Interviewer: What surface does this antibody Fv cover on its target, an RNHCP domain-containing protein from an unclassified Streptomyces?

The target sequence is: MLYTRRRHRGIPAATAVVLTTDTGHSLLVRCPYCQAQHIHQGGPYEPGYGLRRALCRLGAAYWTVPG

The starting Fv is: VH: QVQLVQSGAEVKKPGSSVKVSCKASGGTFNNTADSWVRQAPGQGLEWMGWIVTVLRVRNYAQKFQGRVIITADESSNTAYMELNSLKSEDTAVYYCAKGPANYDDSTGSIEFSPLQIWGQGTMVTVSS VL: DIVLTQTPLSLPVSLGDQASISCRSSQSLLDSNGNSGLHWYLQKPGQSPKLLIYKVSNRASGVPDRFSGSGSGTDFTLKISRVEAEDLGVYFCSQDLSFALITFGAGTKLELK

Predicted starting complex, target first:
Amino acid sequence: MLYTRRRHRGIPAATAVVLTTDTGHSLLVRCPYCQAQHIHQGGPYEPGYGLRRALCRLGAAYWTVPG
Amino acid sequence: QVQLVQSGAEVKKPGSSVKVSCKASGGTFNNTADSWVRQAPGQGLEWMGWIVTVLRVRNYAQKFQGRVIITADESSNTAYMELNSLKSEDTAVYYCAKGPANYDDSTGSIEFSPLQIWGQGTMVTVSS
Amino acid sequence: DIVLTQTPLSLPVSLGDQASISCRSSQSLLDSNGNSGLHWYLQKPGQSPKLLIYKVSNRASGVPDRFSGSGSGTDFTLKISRVEAEDLGVYFCSQDLSFALITFGAGTKLELK
């Protein structure tokens, strides 16, 4: 899947590892702000890449993108 | 002291499946990852995958994608590894191993640690 | 995938010798915090692997201080200052920097001459 330039200026991207769950997928990233590894819900049939909130920092977000 | 006890040795025919169990006893490792590692006779260690039971998430080595299923039953402290479509090259000792996988739900962060506790191994022989 | 290359594959020693085992990574294992997810395991004959050294240089519980680990980035070393009979077996390095995938080196067999 090609990711277009939909990202807003200043919102970083993080490469996601796709994990398997009972209900579909989770996305594992290394957070560009805190460098810790975060787990996000993915899609039921597809990985579900996209914008996610960084709970380690108020108001922060990053794009989850394929590896 | 946590101990991992695996199910007994198995002899299987090509094309069949095997399911190896790994029961934890003697203490607790809260928030652990259960990894499966195999070792063919005279060979090195090969990681197959892990499960983080509390989150119900799994990851598998690409080589085993589609053939391996790793599951866990929290109520019995038992993890399982099922390997399907067995071939003679799957003949190996299969180990389970545990290490901490600390999840912080306030930040969504997870931290993994090295494989601290290993089971005794389960010999799986695949022959005609 | 990150490939770990161990040298030597076989290391014959006499008891009391110093031993040195190398592990080289195909990619830097250094994270942004300056840590490396490089670990060492010992598998004695007929036994399961046991954790020996974690995060390059930290000895696991019960591991004697004659074992030491060092290195950074791509090059890592395990040293045994005075080899004892209980140290014989196969030593594996392992990485989990990107814990999506765990990989092992091929192993180094420490054996008597």
């Amino acid at each position: 899947m090609l990711y277009t330039r939909r990202r807003h200026r200043g919102i970083p991207a993080a490469t996601a590892v796709v994990l398997t769950t009972d209900t579909g997928h989770s996305l594992l990233v290394r957070c560009p702000y805190c460098q810790a590894q975060h787990i996000h819900q993915g899609g039921p049939y597809e990985p579900g890449y996209g914008l996610r909130r960084a709970l380690c920092r108020l108001g922060a977000a990053y794009w989850t993108v394929p590896g | 002291q946590v101990q991992l006890v695996q199910s007994g040795a198995e002899v299987k025919k090509p094309g069949s499946s095997v399911k190896v169990s790994c029961k934890a006893s003697g203490g607790t490792f809260n928030n652990t990852a259960d990894s499966w590692v195999r070792q063919a006779p005279g060979q090195g260690l090969e990681w197959m995958g892990w499960i983080v039971t509390v989150l119900r998430v799994r990851n598998y080595a690409q080589k085993f994608q589609g053939r391996v299923i790793i599951t866990a039953d929290e109520s019995s402290n038992t993890a399982y590894m099922e390997l399907n479509s067995l071939k003679s090259e799957d003949t190996a000792v299969y180990y389970c191993a545990k290490g901490p996988a600390n999840y912080d739900d306030s930040t969504g962060s997870i931290e993994f640690s090295p494989l601290q506790i290993w089971g005794q191994g389960t010999m799986v022989t695949v022959s005609s | 995938d990150i490939v770990l290359t161990q040298t030597p594959l076989s290391l014959p020693v006499s008891l009391g010798d110093q031993a040195s085992i190398s592990c080289r990574s195909s990619q830097s294992l250094l994270d942004s915090n300056g840590n490396s997810g490089l670990h060492w395991y010992l598998q004695k004959p007929g036994q399961s692997p046991k954790l020996l050294i974690y995060k390059v240089s930290n000895r696991a519980s019960g591991v004697p201080d004659r074992f030491s680990g060092s290195g950074s980035g791509t090059d890592f070393t395990l040293k045994i200052s005075r080899v004892e009979a209980e140290d014989l077996g196969v030593y594996f390095c392992s990485q989990d920097l990107s814990f999506a995938l765990i990989t092992f080196g091929a192993g180094t067999k420490l054996e008597l001459k």

Designer: Mostly strands. The heavy chain (HC) covers target Leu19 to Asp22 with CDR-H2, and pairs its CDR-H3 backbone with Gln37 and Ile39. The light chain (LC) reaches Val17, Leu28, Arg30, Gln35 and Gln37. Numbering is sequential along each chain, and residues without HC or LC are the target's. All structures and outcomes here are computed and would need confirming by experiment.

Interviewer: What comes of changing HC Gly99 to Gln, HC Ser109 to Arg, LC Leu97 to Tyr and LC Phe99 to His?

Designer: The design ranks better and becomes the incumbent. HC Arg109 trades a hydrogen bond to His38 for packing against Ala36 and His38. In CDR-L3, LC Tyr97 keeps the backbone bond to Arg30 and adds packing there, while LC His99 loosens against Leu28 and Gln37. HC Gln99 makes no lasting contact. The added packing may explain the gain, but no change is isolated.

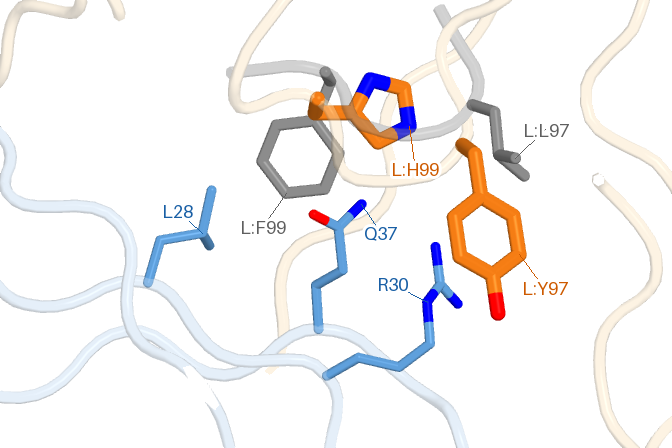
LC Phe99 to His and LC Leu97 to Tyr, old side chains gray and new orange, with target Leu28, Arg30 and Gln37 in blue. In every panel, a dashed line is a polar contact in that particular model; the discussion ignores those that don't recur across predictions.

Interviewer: And LC Ser32 to Leu, LC Asn33 to Gly and LC Ser98 to Gln?

Designer: The predicted effect is about neutral, so the incumbent stays. In CDR-L1, LC Leu32 rests against Gln35 as serine did, and the other positions hold no stable contact.

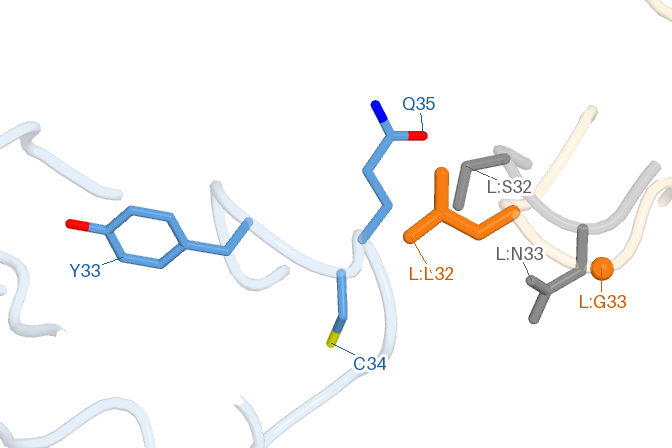
LC Ser32 to Leu and LC Asn33 to Gly, superimposed near Tyr33, Cys34 and Gln35.

Interviewer: What about HC Leu55 to Tyr, HC Ser106 to Asp and HC Arg109 to His?

Designer: That ranks far worse, with no reliable placement on the target. HC Leu55 and HC Ser106 only graze the surface, so I suspect that histidine cannot reproduce the long arginine's packing against Ala36 and His38.

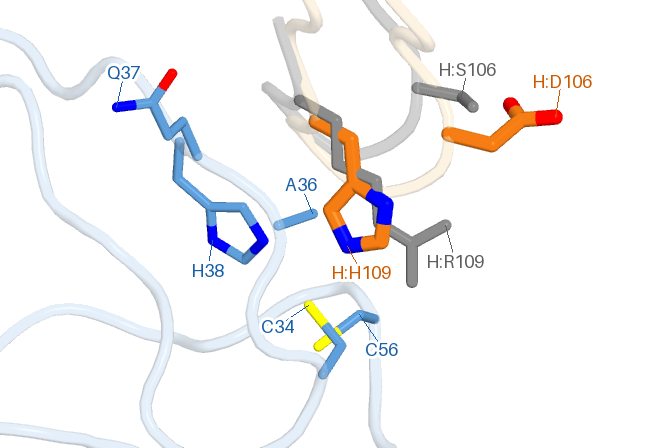
HC Arg109 to His and HC Ser106 to Asp near Ala36, His38 and Cys56.

Interviewer: HC Leu55 to Gly, HC Gly108 to Leu, HC Phe112 to Leu and LC Tyr97 to His?

Designer: These are computed to be strongly unfavorable. The backbone bond from HC Gly108 to Ile39 and the packing of LC Tyr97 against Arg30 are at stake, but the new complex is too uncertain to show what gives way.

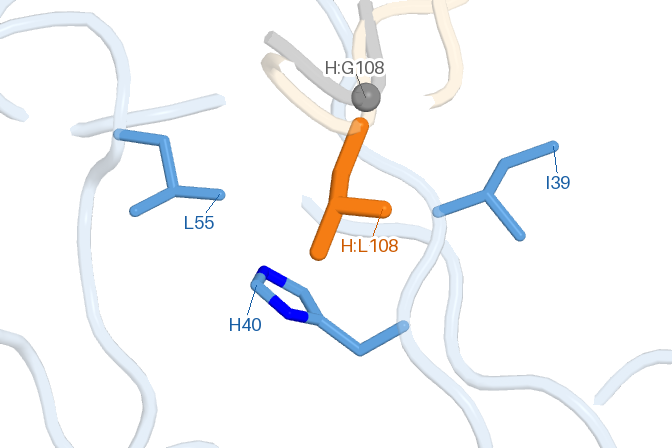
HC Gly108 to Leu beside Ile39, His40 and Leu55.

Interviewer: How do HC Ser106 to Leu, HC Arg109 to Thr, HC Ile110 to Asn and LC Ser98 to Leu fare?

Designer: They are expected to reduce affinity sharply, and no clear binding mode emerges. HC Ile110 normally lies against Gln37 and Ile39. Polar asparagine probably suits that spot poorly, while threonine lacks the reach of HC Arg109.

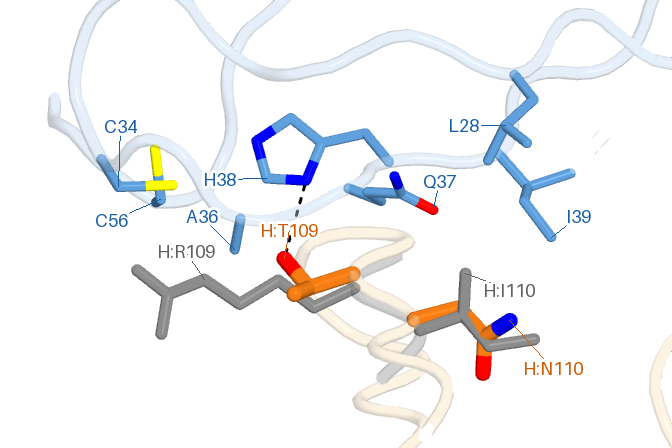
HC Arg109 to Thr and HC Ile110 to Asn along Ala36 to Ile39.

Interviewer: Take HC Arg56 to His, HC Phe112 to Trp and LC Asn33 to Ser.

Designer: The result is inferior by the score. HC His56 still touches Asp22 but loses the salt bridge, as expected of a mostly neutral side chain. A new hydrogen bond from HC Trp112 to Gln37 apparently fails to compensate. LC Ser33 has no lasting contact.

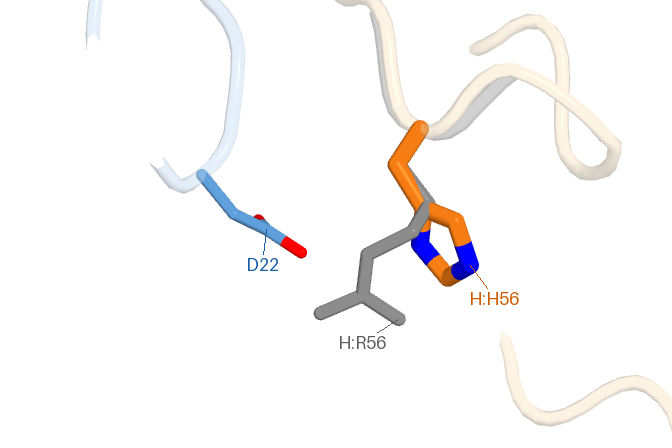
HC Arg56 to His beside Asp22.

Interviewer: What of HC Arg56 to Gly, HC Gly108 to Arg, LC Ser32 to Arg and LC Tyr97 to Ile?

Designer: The predicted effect is strongly negative, leaving the docking uncertain. Glycine cannot form the Asp22 salt bridge, and isoleucine removes the aromatic ring beside Arg30. Either could contribute.

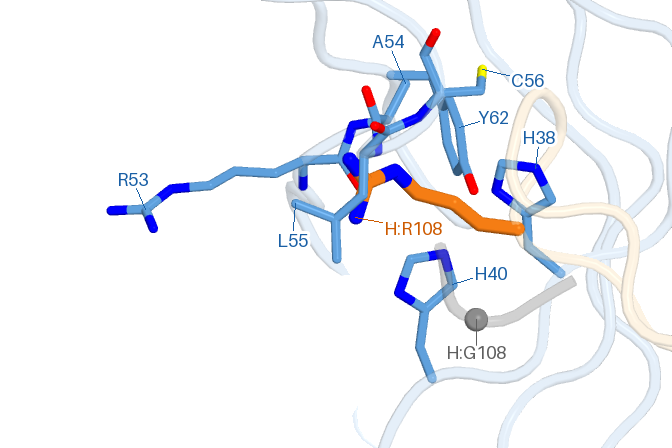
HC Gly108 to Arg, overlaid on the earlier pose near His38, His40 and Leu55.

Interviewer: And HC Arg56 to Pro, HC Arg109 to Glu and LC Ser32 to Arg?

Designer: This ranks far worse, without a dependable pose. Proline removes the charge facing Asp22 and may distort CDR-H2, while glutamate reverses the charge beside Ala36 and His38.

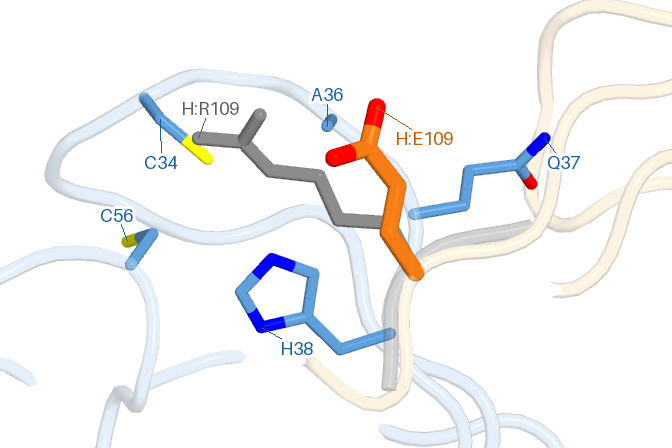
HC Arg109 to Glu near Ala36, Gln37 and His38.

Interviewer: HC Arg58 to Asn, HC Arg109 to Ile and LC Ser98 to His?

Designer: The set is computed to be very unfavorable, and its placement is unresolved. HC Arg58 bonds to the Thr20 backbone and forms a salt bridge with Asp22, which neutral asparagine cannot do. Branched isoleucine may also fit poorly against His38.

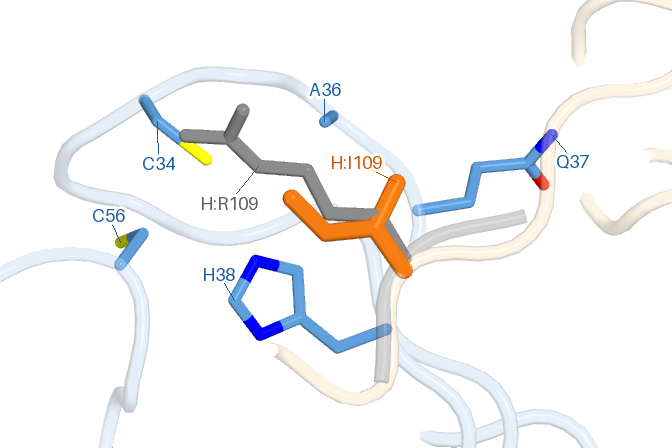
HC Arg109 to Ile near Ala36, Gln37 and His38.

Interviewer: What happens with HC Gly108 to Arg, LC Ser32 to Ala and LC Ser98 to Asp?

Designer: They are expected to enhance affinity, and all enter the incumbent. HC Arg108 keeps the backbone bond to Ile39 and now reaches target Leu55, plausibly using its long aliphatic stem. LC Ala32 still meets Gln35, and LC Asp98 holds no contact. The earlier setback with this arginine therefore probably depended on its companions.

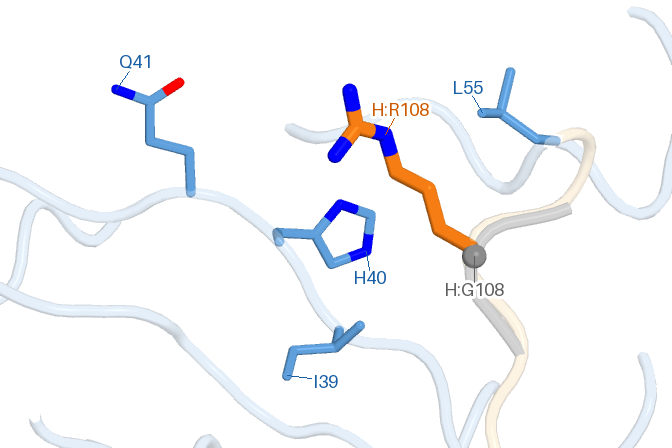
HC Gly108 to Arg with Ile39, His40, Gln41 and Leu55.

Interviewer: How about HC Ile110 to Val, HC Gln116 to Asp and LC Val56 to Ala?

Designer: By the score, that is far inferior. HC Val110 keeps the backbone bond to Gln37, but its packing shifts from Gln37 to Ile39. The other positions have no stable contact before or after, so the contacts hardly explain so large a drop.

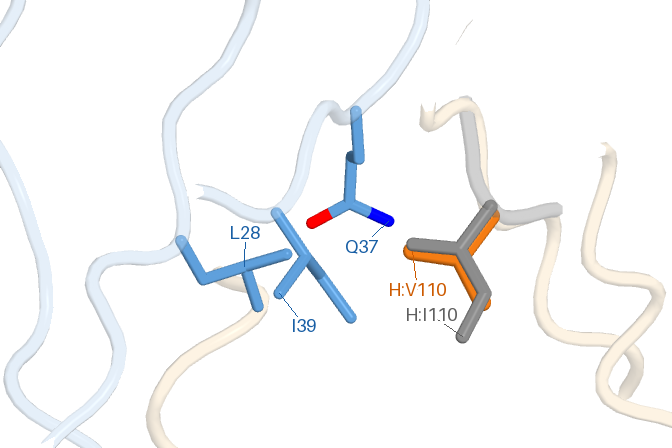
HC Ile110 to Val among Leu28, Gln37 and Ile39.

Interviewer: Consider HC Thr53 to Val, HC Arg108 to Gly, HC Ile110 to Val and LC Leu30 to Ile.

Designer: It ranks worse. HC Gly108 keeps its backbone bond but gives up target Leu55, which supports a role for the arginine side chain. HC Val110 touches Gln37 and Ile39 yet may share the blame. The other changes make no lasting contact.

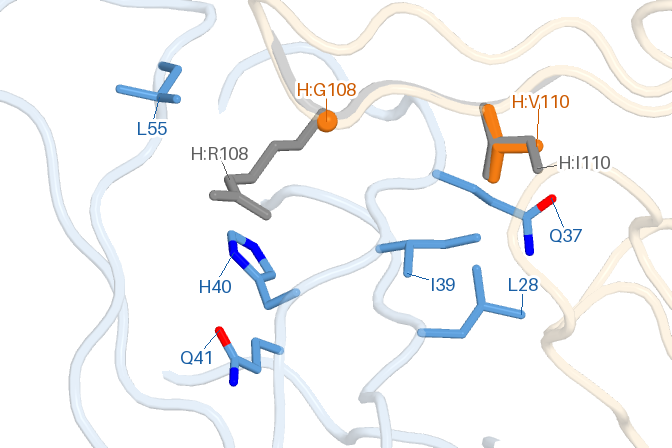
HC Arg108 to Gly and HC Ile110 to Val near Gln37, Ile39 and Leu55.

Interviewer: And HC Arg56 to Ile, HC Asn59 to Tyr, HC Arg108 to Lys and LC His99 to Asn?

Designer: The predicted effect is strongly negative, with no trustworthy complex. Isoleucine forfeits a salt bridge to Asp22, and tyrosine may crowd Leu19. In this incumbent, LC His99 lies against Val17 and Arg30 and hydrogen-bonds to Gln37, so several contacts are at risk even though lysine preserves arginine's charge.

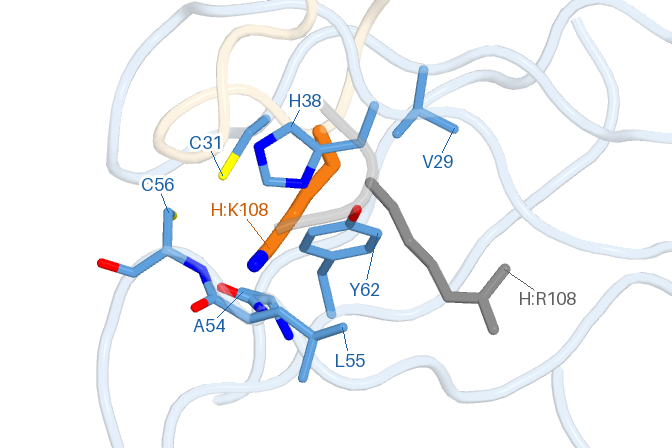
HC Arg108 to Lys, overlaid on the earlier pose near His38, Leu55 and Cys56.

Interviewer: What about HC Leu55 to His, HC Asn59 to Thr, HC Arg109 to Ser and LC Tyr97 to Trp?

Designer: Those are expected to reduce affinity greatly, and the Fv cannot be placed reliably. Serine likely gives up the packing against Ala36 and His38, but the starting design docks with it. The changes facing Leu19 or Arg30 may therefore matter too.

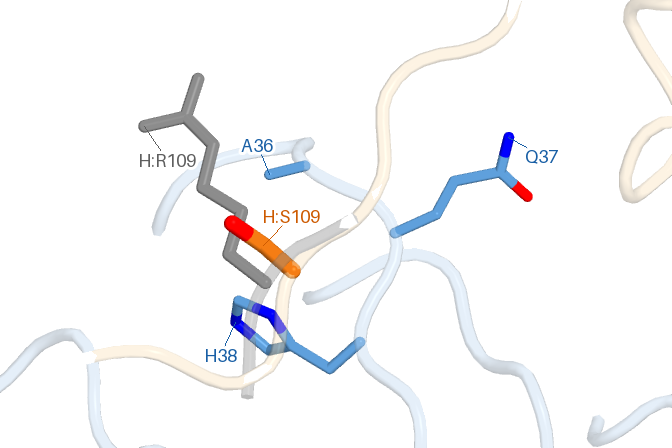
HC Arg109 to Ser beside Ala36, Gln37 and His38.

Interviewer: HC Val57 to Asn, LC Ala32 to Thr and LC His99 to Gln?

Designer: This trial ranks far worse and yields no convincing pose. Asparagine puts a polar amide where HC Val57 meets hydrophobic Leu19, and glutamine removes the ring lying against Val17 and Arg30. Both are plausible causes.

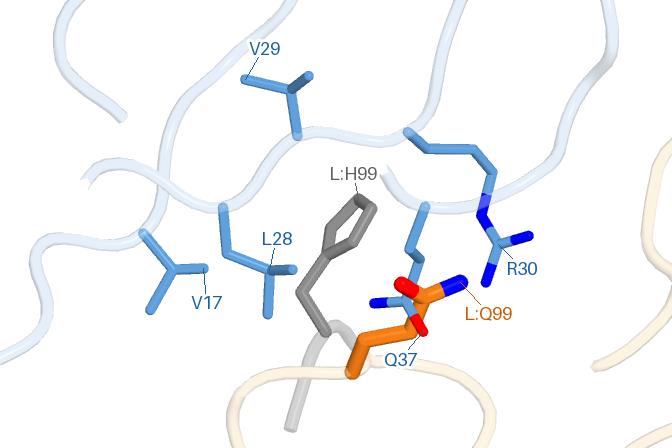
LC His99 to Gln, overlaid on the earlier pose near Val17, Arg30 and Gln37.

Interviewer: How do HC Val57 to Leu, HC Arg58 to Trp, HC Thr107 to Ser and HC Arg109 to Tyr compare?

Designer: They are computed to be highly unfavorable, with the geometry left in doubt. Tryptophan cannot supply the Asp22 salt bridge, and leucine and tyrosine may fit awkwardly at Leu19 and His38. HC Thr107 has only glancing contacts to lose.

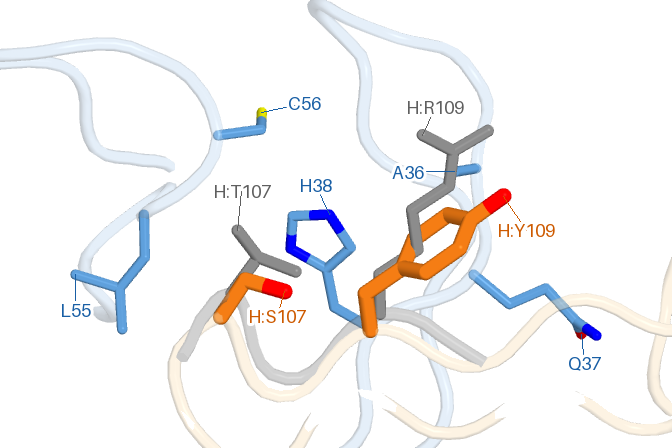
HC Arg109 to Tyr and HC Thr107 to Ser near Ala36, His38 and Leu55.

Interviewer: And HC Ala101 to Val, LC Ser36 to Asn and LC Ala100 to Tyr?

Designer: The design is superior by the score and becomes the incumbent. LC Tyr100 packs against Gln37, which alanine only brushed. The other changes make no stable contact but might shape their loops. Elsewhere, HC Trp50 gains Leu28, HC Arg108 adds a hydrogen bond to the Ile39 backbone, and LC Asp31 forms a salt bridge with Arg30. The credit belongs to the set.

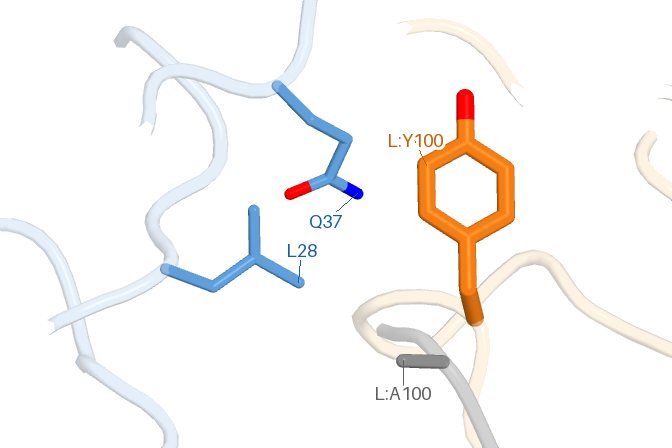
LC Ala100 to Tyr beside Leu28 and Gln37.

Interviewer: What comes of HC Arg58 to Lys, HC Asn59 to Ser, HC Arg108 to Glu and HC Ile110 to Asp?

Designer: It ranks far worse, with no credible docking. Acidic side chains replace those packed against target Leu55 and Gln37, and the cost of burying them may disrupt the CDR-H3 backbone pairing. Contacts with Asp22 and Leu19 could suffer as well.

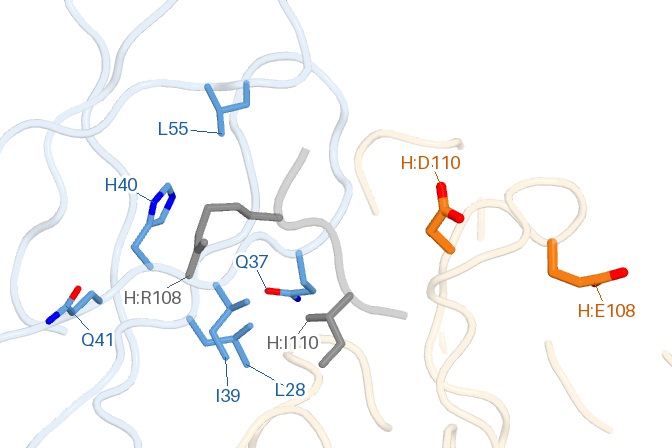
HC Arg108 to Glu and HC Ile110 to Asp, overlaid on the earlier pose near Gln37, Ile39 and Leu55.

Interviewer: Which design is best overall?

Designer: The incumbent: VH: QVQLVQSGAEVKKPGSSVKVSCKASGGTFNNTADSWVRQAPGQGLEWMGWIVTVLRVRNYAQKFQGRVIITADESSNTAYMELNSLKSEDTAVYYCAKQPVNYDDSTRRIEFSPLQIWGQGTMVTVSS VL: DIVLTQTPLSLPVSLGDQASISCRSSQSLLDANGNNGLHWYLQKPGQSPKLLIYKVSNRASGVPDRFSGSGSGTDFTLKISRVEAEDLGVYFCSQDYDHYLITFGAGTKLELK

It carries HC Gln99, HC Val101, HC Arg108 and HC Arg109, with LC Ala32, LC Asn36, LC Tyr97, LC Asp98, LC His99 and LC Tyr100. It ranks far better than the start, and its interface is predicted with moderate confidence.

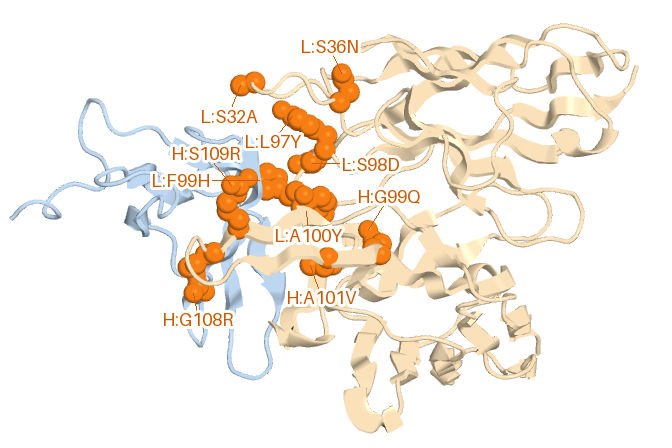
The final complex, target pale blue and binder pale orange, with side chains that differ from the start as orange spheres.

Interviewer: So what does this target want from a binder?

Designer: The predictions favor a CDR-H3 backbone paired with Gln37 and Ile39, with long arginines at HC 108 and HC 109 lying against target Leu55, Ala36 and His38, and isoleucine at HC 110. In CDR-H2, they favor positive HC Arg56 and HC Arg58 at Asp22, with hydrophobic HC Trp50 and HC Val57 joining HC Asn59 over Leu19.

On the light chain, they favor rings: LC Tyr97 against Arg30, LC Tyr100 against Gln37, and LC His99 among Thr15, Val17, Leu28 and Val29. Acidic LC Asp31 complements Arg30.

They disfavor removing the charges facing Asp22, replacing HC Arg109, shortening HC Ile110, or putting polar groups at HC 57 or HC 110. Because the changes come in groups, each preference remains an inference.